# Substitutions in an antibody Fv against RaiA

The target was the ribosome-associated translation inhibitor RaiA from Porphyromonas: MKTRVQAVNFEISQQLIDFVEKRVGKLERFYADIINADVALTVDKKEQAMNKRARITLAIKGPDLFSEKLADTFEEAVVEACEALEKQLEKHKERK

The starting Fv, with its heavy chain (HC) and light chain (LC) each numbered sequentially: VH: EVQLVESGGGLVKPGGSLRLSCAASGFTFSKYIMHWVRQTPEKRLEWVATIKPDGSETYFPDSVKGRFTISRDNAKNSLYLQMNSLRAEDTAVYYCARGPPGLDGSPSTEIDVWGQGTTVTVSS VL: DIVMTQTPLSLSVTPGQPASISCKSSQRRVRSKGVTVLNWYLQKPGQSPQLLIYYDDNRESGVPDRFSGSGSGTDFTLKISRVEAEDVGVYYCMQRVKHTYTFGGGTKVEIK

Predicted starting complex, target first:
Amino acid sequence: MKTRVQAVNFEISQQLIDFVEKRVGKLERFYADIINADVALTVDKKEQAMNKRARITLAIKGPDLFSEKLADTFEEAVVEACEALEKQLEKHKERK
Amino acid sequence: EVQLVESGGGLVKPGGSLRLSCAASGFTFSKYIMHWVRQTPEKRLEWVATIKPDGSETYFPDSVKGRFTISRDNAKNSLYLQMNSLRAEDTAVYYCARGPPGLDGSPSTEIDVWGQGTTVTVSS
Amino acid sequence: DIVMTQTPLSLSVTPGQPASISCKSSQRRVRSKGVTVLNWYLQKPGQSPQLLIYYDDNRESGVPDRFSGSGSGTDFTLKISRVEAEDVGVYYCMQRVKHTYTFGGGTKVEIK
């Protein structure tokens, strides 16, 4: 699975990119036929709690799956978004 | 090189007060969440306090809430712990510790750099 | 409150052999609310703790690849594929849920 990481309004480190790719890559354990993943990371208004936003779109056969989460850190937002997508992937499998 | 240097430890009687300091260098101190973590004589690690980069929010476990205050002076690259109403169970080595950066895409590692520690002994 | 239980309490290892340390979080059945951050630290003799693993299985920069983390939910494991003399010390897990940090009781690793 190919994962694309975009930092919308900040300079992203390679360590954070690697973290995101590794965590999102684990979604294949729940559904092997994920075509790709697009991750958009945004800092919402500065100096607010929970201002790190992660939007993750999974391309699968059928409609795309999407999750969006806010947290204090990007790593936390990405993990929460992935956990929401795991539930969606399990429900998608059950409908087949 | 990232360095955190604690000071202000010592011997104090139960019910007393003590103020710890931590001097930070080698990084942009004002970007980082900072913590205090203590190590008891039994070698257990216990989280004591957290402060956001701008000082706007602070967090404590119930064991010290109301007795301890954490503060920072970003102009002096300094972190502080004010300890009041000290008890024998507060005896420990107190570490200054660095948390995640606040406002950029740097990795968020929780409690990644520790100082050398300063010893606080609460004894009659 | 969350309690982190580490096993074993101590471990004596022949150099070059693997080691495995378990960390278990106390259970709250109703609460899968926040992300659980799980880190591993090593405190070498006479030193301050140092970060080895963050977010379950990510190695900190400069940490050798013989260290690996795994697990999920309430059960976590640190593995050392081949123990070296420099790996001696006390290993701690740490869990963060929201703004609360809880350390395990530690596992002492020694060389036989």
């Amino acid at each position: 699975m190919k994962t694309r990481v975009q930092a919308v309004n900040f300079e992203i480190s390679q360590q954070l990119i690697d973290f995101v790719e590794k965590r999102v890559g684990k979604l294949e354990r729940f559904y092997a036929d994920i075509i790709n993943a697009d991750v958009a990371l945004t800092v919402d208004k500065k100096e607010q709690a929970m201002n790190k936003r992660a939007r993750i779109t999974l391309a699968i056969k059928g409609p795309d799956l999407f999750s969006e989460k806010l947290a204090d850190t990007f790593e936390e937002a990405v993990v929460e978004a992935c956990e929401a997508l795991e539930k969606q992937l399990e429900k998608h499998k059950e409908r087949k | 090189e990232v360095q955190l240097v604690e000071s202000g430890g010592g011997l104090v009687k139960p019910g007393g007060s003590l103020r710890l300091s931590c001097a930070a260098s080698g990084f942009t101190f004002s970007k980082y969440i900072m913590h205090w973590v203590r190590q008891t004589p039994e070698k257990r690690l216990e989280w004591v306090a957290t402060i956001k980069p701008d000082g706007s929010e602070t967090y404590f476990p119930d064991s010290v809430k109301g007795r301890f205050t954490i503060s920072r002076d970003n102009a002096k690259n300094s972190l502080y712990l004010q300890m009041n109403s000290l008890r024998a169970e507060d005896t420990a080595v107190y570490y200054c510790a660095r948390g995640p950066p606040g406002l950029d895409g740097s990795p968020s590692t929780e409690i990644d750099v520790w100082g050398q520690g300063t010893t606080v002994t609460v004894s009659s | 409150d969350i309690v982190m239980t580490q096993t074993p309490l101590s471990l004596s290892v022949t150099p070059g052999q693997p080691a495995s340390i378990s960390c278990k979080s106390s259970q709250r059945r109703v609460r899968s609310k926040g992300v659980t951050v799980l880190n591993w630290y090593l405190q070498k003799p006479g030193q301050s703790p140092q970060l080895l693993i963050y977010y379950d299985d990510n190695r900190e920069s400069g940490v050798p690849d013989r260290f690996s983390g795994s697990g999920s939910g309430t059960d976590f494991t640190l593995k050392i594929s081949r123990v070296e003399a420099e790996d001696v010390g006390v290993y701690y897990c740490m869990q963060r849920v929201k703004h609360t940090y809880t350390f395990g009781g530690g596992t002492k690793v020694e060389i036989k």

All structures and all changes in binding came from computation, not from experiment.

## HC T109->W

HC T109, in CDR-H3, had no steady contact with the target. With tryptophan in its place the modelled interface improved, and this variant became the incumbent.

HC W109 formed a hydrogen bond to target D72, and the pose shifted, bringing HC L103 against target Q15, L16 and F19. Lost were the salt bridge from HC K52 to target D72, the packing of HC P100 against target T73, and a backbone hydrogen bond between HC G105 and target S13. The benefit may have come more from the rearranged interface than from the tryptophan's own bond.

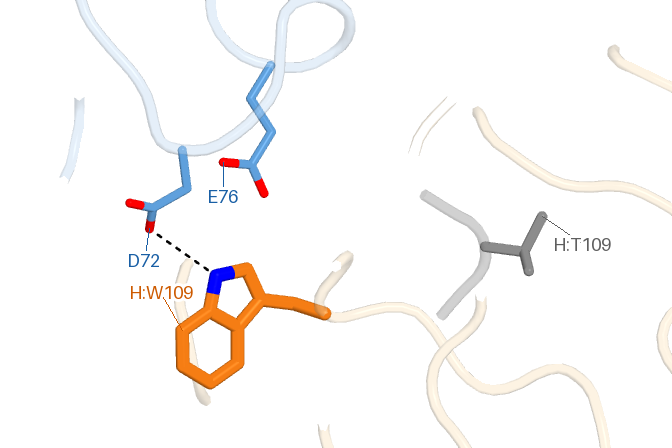
HC T109->W beside target D72 and E76, with the old binder laid onto the new pose, the old side chain gray, the new one orange and target residues blue. Each close-up shows one of several predicted models, with close polar atoms joined by dashes; the discussion ignores those that don't recur across predictions.

## LC V35->K

Lysine replaced LC V35, a CDR-L1 residue that rested against target V79. By the model, the variant was far less likely to bind.

No reliable pose emerged. Although target E76, E80 and E83 lay nearby, a long, charged side chain was probably a poor replacement for a compact, nonpolar one against target V79.

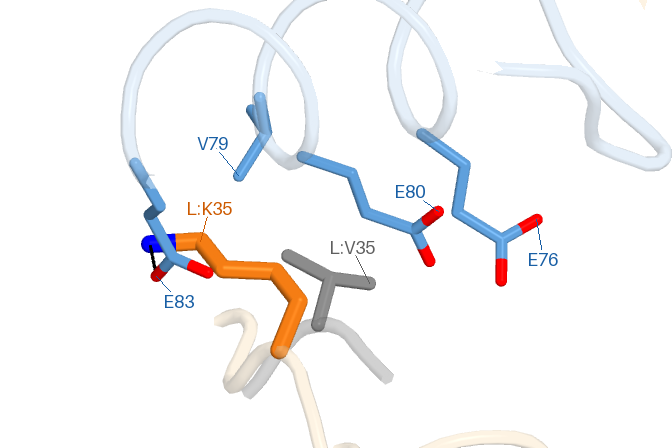
LC V35->K, with target E76, V79, E80 and E83.

## HC D104->L

HC D104 in CDR-H3 formed a salt bridge with target K52 and lay against target F74. Changing it to leucine was predicted to destabilize the complex severely.

The model could not place this binder with confidence. Leucine resembles aspartate in shape but has no charge and cannot accept side-chain hydrogen bonds, so polarity seemed to matter here, whether for meeting the target or for shaping the loop.

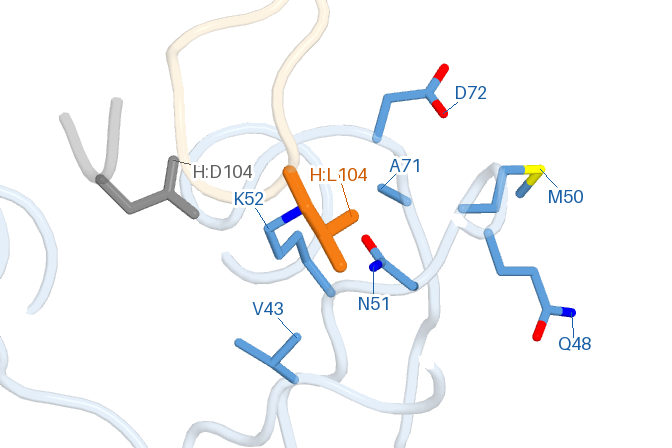
HC D104->L laid onto the earlier design's pose, among target residues that include N51, K52 and D72.

## LC E60->A

LC E60 in CDR-L2, which made no lasting contact with the target, was shortened to alanine. The variant was expected to be a stronger binder and became the incumbent.

The alanine made no lasting contact either, so contacts did not explain the gain. One possibility is that removing a negative charge eased long-range repulsion from the acidic part of the target.

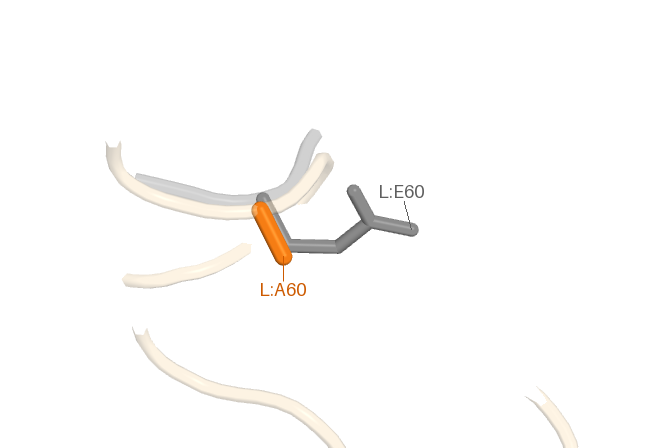
LC E60->A, with no target residue close enough to draw.

## HC S108->D

Aspartate was substituted for HC S108, a CDR-H3 residue that only grazed target T73. The modelled interface deteriorated sharply.

The pose was too uncertain to yield new contacts. Target D72 and E76 lay close to this position, so the added carboxylate may have been repelled. Even a residue with little direct contact can be constrained by the charges around it.

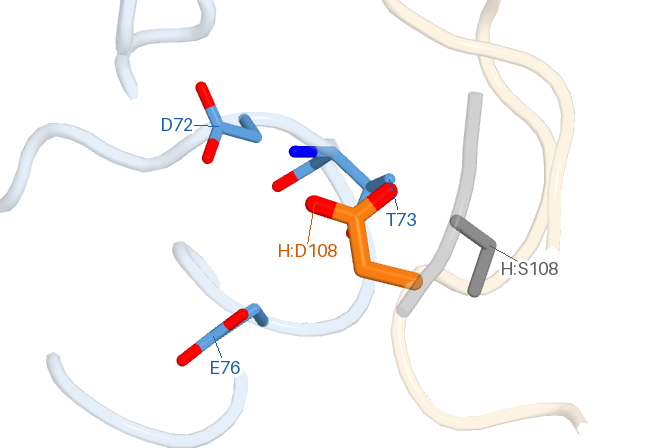
HC S108->D laid onto the earlier design's pose, with target D72, T73 and E76.

## LC D57->R

LC D57 in CDR-L2 formed salt bridges with target K22 and K26, and also met K22 through packing and a backbone hydrogen bond. With arginine here, the Fv was expected to be a much weaker binder.

No dependable pose was found. The likely cause was charge reversal, which would remove both salt bridges and set a positive group beside two lysines on a target helix.

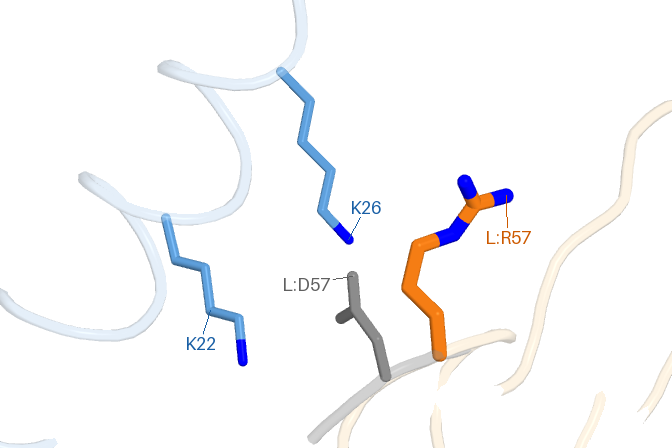
LC D57->R, with target K22 and K26.

## LC T36->I

LC T36 in CDR-L1, in marginal contact with target E83, was changed to isoleucine. The substitution was predicted to stabilize the complex and joined HC W109 and LC A60 in the incumbent.

LC I36 had no steady target contact, leaving the gain without a direct explanation. The larger nonpolar side chain may have helped support the loop carrying LC V35.

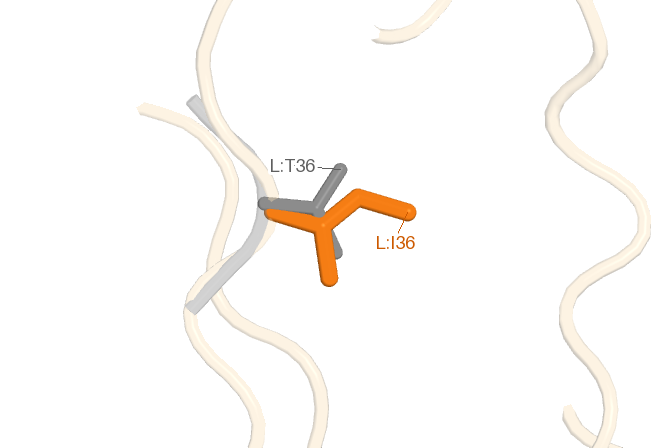
LC T36->I, with no target residue within drawing range.

## HC G102->R

Arginine took the place of HC G102, where CDR-H3 brushed target T73 and E75. The model judged this variant far less likely to bind.

It gave no trustworthy pose. A salt bridge with target E75 might have looked plausible, but arginine needs much more room than glycine, and the loop probably ran too close to the target to accommodate it.

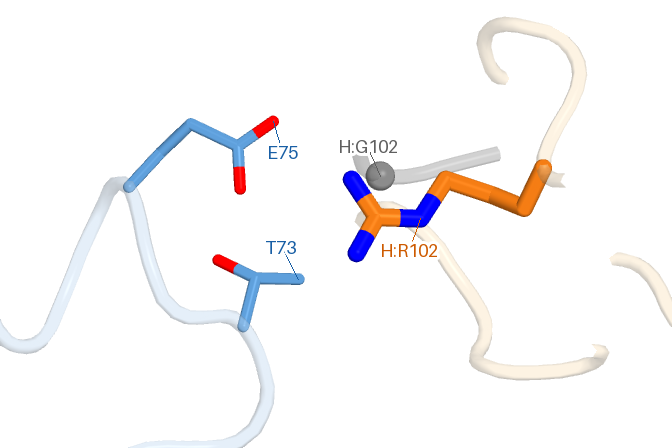
HC G102->R laid onto the earlier design's pose, with target T73 and E75.

## LC R96->N

LC R96 in CDR-L3 formed a salt bridge with target E76. Replacing it with asparagine was predicted to destabilize the complex greatly.

LC N96 made no persistent contact with the target. Asparagine is neutral and much shorter than arginine, so the loss of the charge pair was the most likely cause.

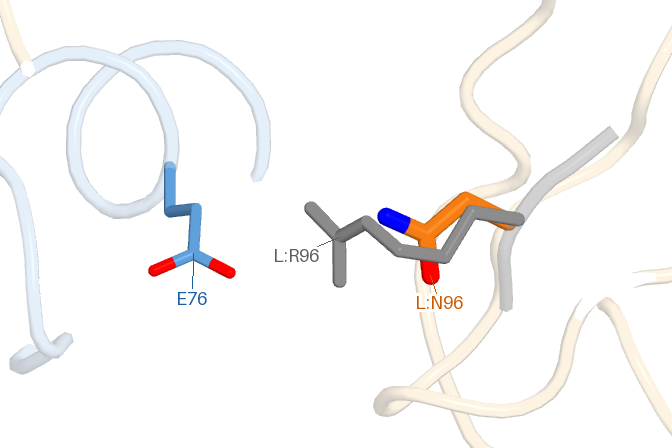
LC R96->N, with target E76.

## LC S32->D

LC S32, a CDR-L1 residue without a steady partner on the target, became aspartate. The variant was about as likely to bind as the incumbent, by the model, and was not carried forward.

The aspartate found no steady partner either, despite target K87 in the vicinity. Opposite charges that remain apart and solvated often contribute little, which may have been the case here.

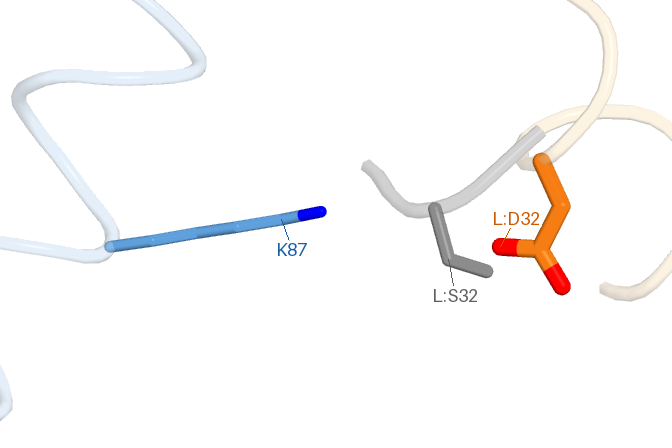
LC S32->D, with target K87.

## LC T100->V

Valine replaced LC T100 in CDR-L3, which did not consistently touch the target. The modelled interface was essentially unchanged, and the incumbent kept its threonine.

LC V100 also stayed clear of the target. Exchanging a hydroxyl for a methyl group preserves the branched shape, and presumably mattered little outside the interface.

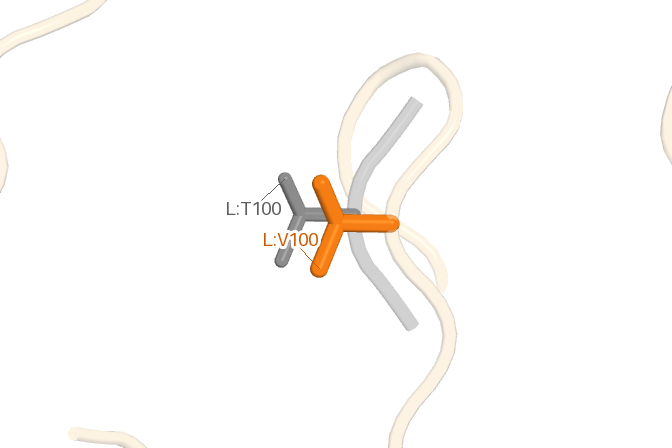
LC T100->V, with no target residue near enough to show.

## LC Y55->R

LC Y55 in CDR-L2 was nestled against target F19, E75 and V79. When it became arginine, the modelled interface deteriorated severely.

The binder could no longer be positioned reliably. Arginine could in principle pair with target E75, but it probably could not reproduce the fit of an aromatic ring against the nonpolar F19 and V79.

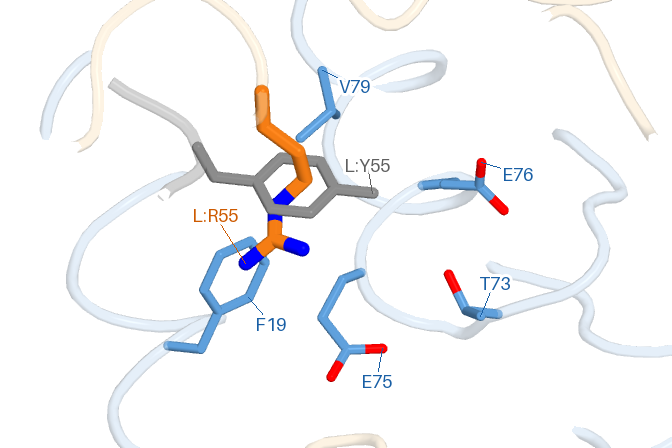
LC Y55->R, with target F19, T73, E75, E76 and V79.

## HC P100->A

HC P100 in CDR-H3 had no steady target contact in the incumbent. The alanine variant was more likely to bind, by the model, and took over as the incumbent.

HC A100 made no steady contact itself, but HC L103 gained a backbone hydrogen bond to target S13, while HC D104 lost its salt bridge with target K52. Proline restricts the backbone, so its removal may have let the loop settle more favorably. That salt bridge was apparently dispensable in this arrangement.

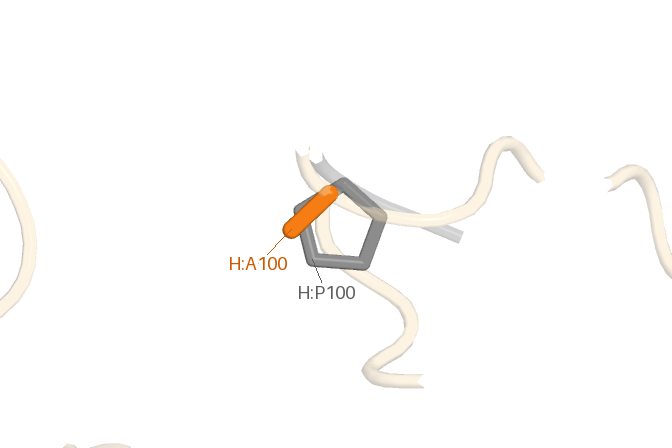
HC P100->A, with no target residue close enough to appear.

## HC D104->V

HC D104, now simply lying against target F74, was changed to valine. The result was expected to be a far weaker binder.

HC V104 kept the contact with target F74 and added one with target F10, so the contacts alone did not account for the loss. Since leucine had also fared badly, aspartate may have supplied something both nonpolar residues lacked, such as support for the loop's turn or a looser attraction to target K52.

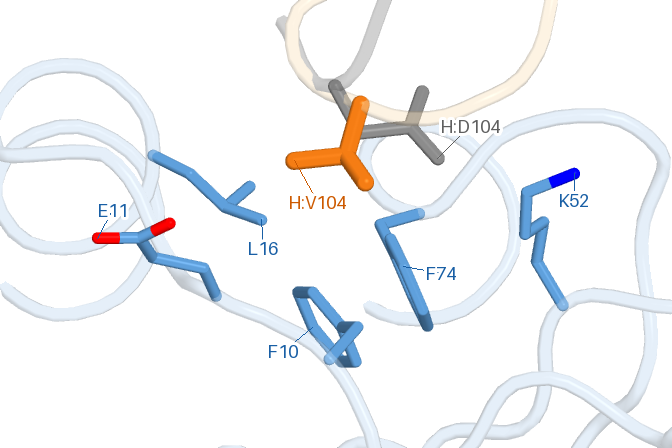
HC D104->V, with target F10, E11, L16, K52 and F74.

## HC G102->A

HC G102, by now only skimming target E75, was replaced by alanine. The substitution was predicted to leave the complex about as stable as before, and glycine stayed in the incumbent.

HC A102 sat against target T73, and the salt bridge between HC D104 and target K52 returned, without a net benefit. Taken with the arginine variant, this suggested room for a methyl group but not for a long, charged side chain.

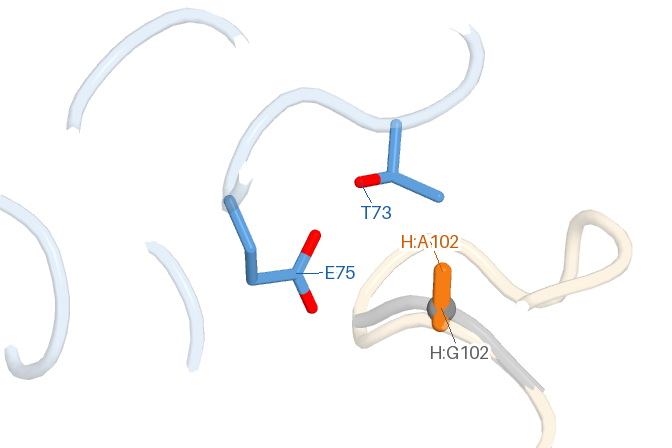
HC G102->A, with target T73 and E75.

## HC W109->Q

Glutamine replaced HC W109, which was hydrogen-bonded to target D72. The variant was expected to bind about as strongly as the incumbent, which retained tryptophan.

HC Q109 lacked that bond and made only slight contact with target E76. Neither the indole ring nor its hydrogen bond therefore seemed essential in this background. Perhaps both tryptophan and glutamine suited the loop better than the short, beta-branched threonine.

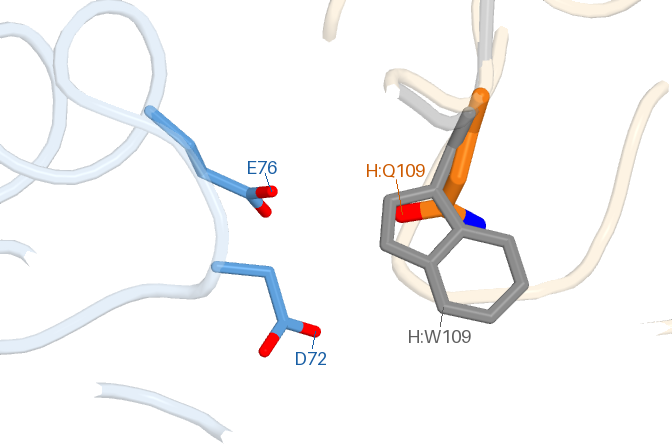
HC W109->Q, with target D72 and E76.

## HC L103->W

HC L103 in CDR-H3 fitted against target Q15, L16, F19 and E75, with backbone hydrogen bonds to target S13 and E75. Enlarging it to tryptophan was predicted to destabilize the complex substantially.

HC W103 touched target S13, Q15, L16 and E75, but both backbone bonds and the F19 contact were gone. HC W109 also lost its bond to target D72, while HC D104 gained contact with target F10. The bulky ring probably pushed the loop away from the geometry those hydrogen bonds required.

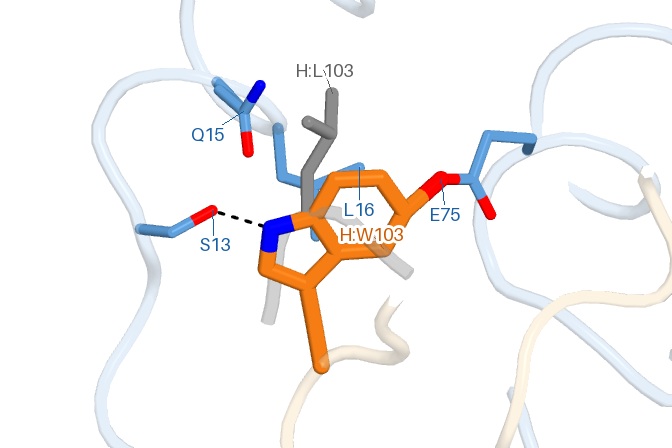
HC L103->W beside target S13, Q15, L16 and E75, with the old binder laid onto the new pose.

## LC Y55->N

LC Y55, still against target F19, E75 and V79, was changed to asparagine. Binding became much less likely, by the model.

LC N55 reached only target F19, and HC E110 now lay close to the like-charged target E76. Reduced packing and added repulsion may both have contributed. Together with the arginine variant, this pointed to a need for tyrosine's broad ring.

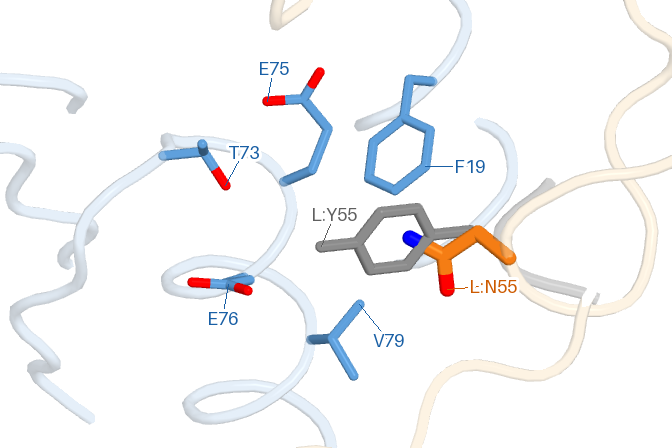
LC Y55->N, with target F19, T73, E75, E76 and V79.

## The final incumbent

The best design carried HC T109->W, HC P100->A, LC T36->I and LC E60->A: VH: EVQLVESGGGLVKPGGSLRLSCAASGFTFSKYIMHWVRQTPEKRLEWVATIKPDGSETYFPDSVKGRFTISRDNAKNSLYLQMNSLRAEDTAVYYCARGAPGLDGSPSWEIDVWGQGTTVTVSS VL: DIVMTQTPLSLSVTPGQPASISCKSSQRRVRSKGVIVLNWYLQKPGQSPQLLIYYDDNRASGVPDRFSGSGSGTDFTLKISRVEAEDVGVYYCMQRVKHTYTFGGGTKVEIK

It was expected to be a far stronger binder than the starting Fv, and its interface was modelled with confidence.

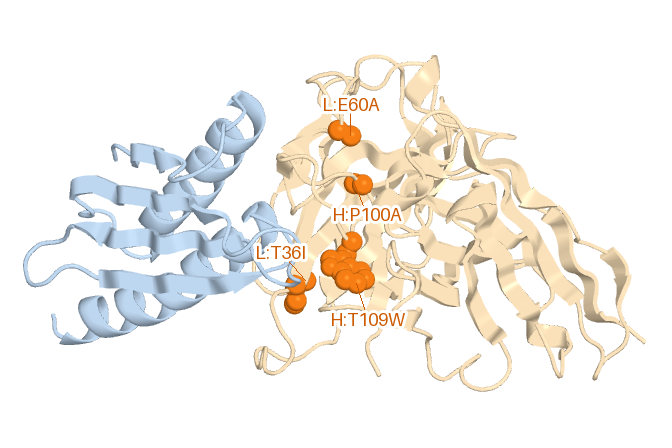
The whole final complex, with the target pale blue, the binder pale orange and the side chains that differ from the start as orange spheres.

## What the predictions favored against RaiA

On the heavy chain, CDR-H3 carried the interface. The predictions favored a medium-sized nonpolar residue, HC L103, against target Q15, L16 and F19, with backbone hydrogen bonds to target S13 and E75. Beside it they favored the small, acidic HC D104 over leucine or valine. HC position 102 accepted glycine or alanine, and HC position 109 did about equally well with tryptophan or glutamine.

On the light chain, they favored nonpolar packing flanked by matched charges. The aromatic LC Y55 spanned target F19 and V79, and the compact LC V35 also met V79. The acidic LC D57 paired with target K22 and K26, and the basic LC R96 with target E76. Outside the steady contacts, HC A100, LC I36 and LC A60 each improved the prediction, probably indirectly.

The predictions argued against bulky side chains at HC positions 102 and 103, a nonpolar one at HC 104, an acid at HC 108, and lysine at LC 35. They also argued against giving up the ring of LC Y55 or the charge of LC D57 or LC R96.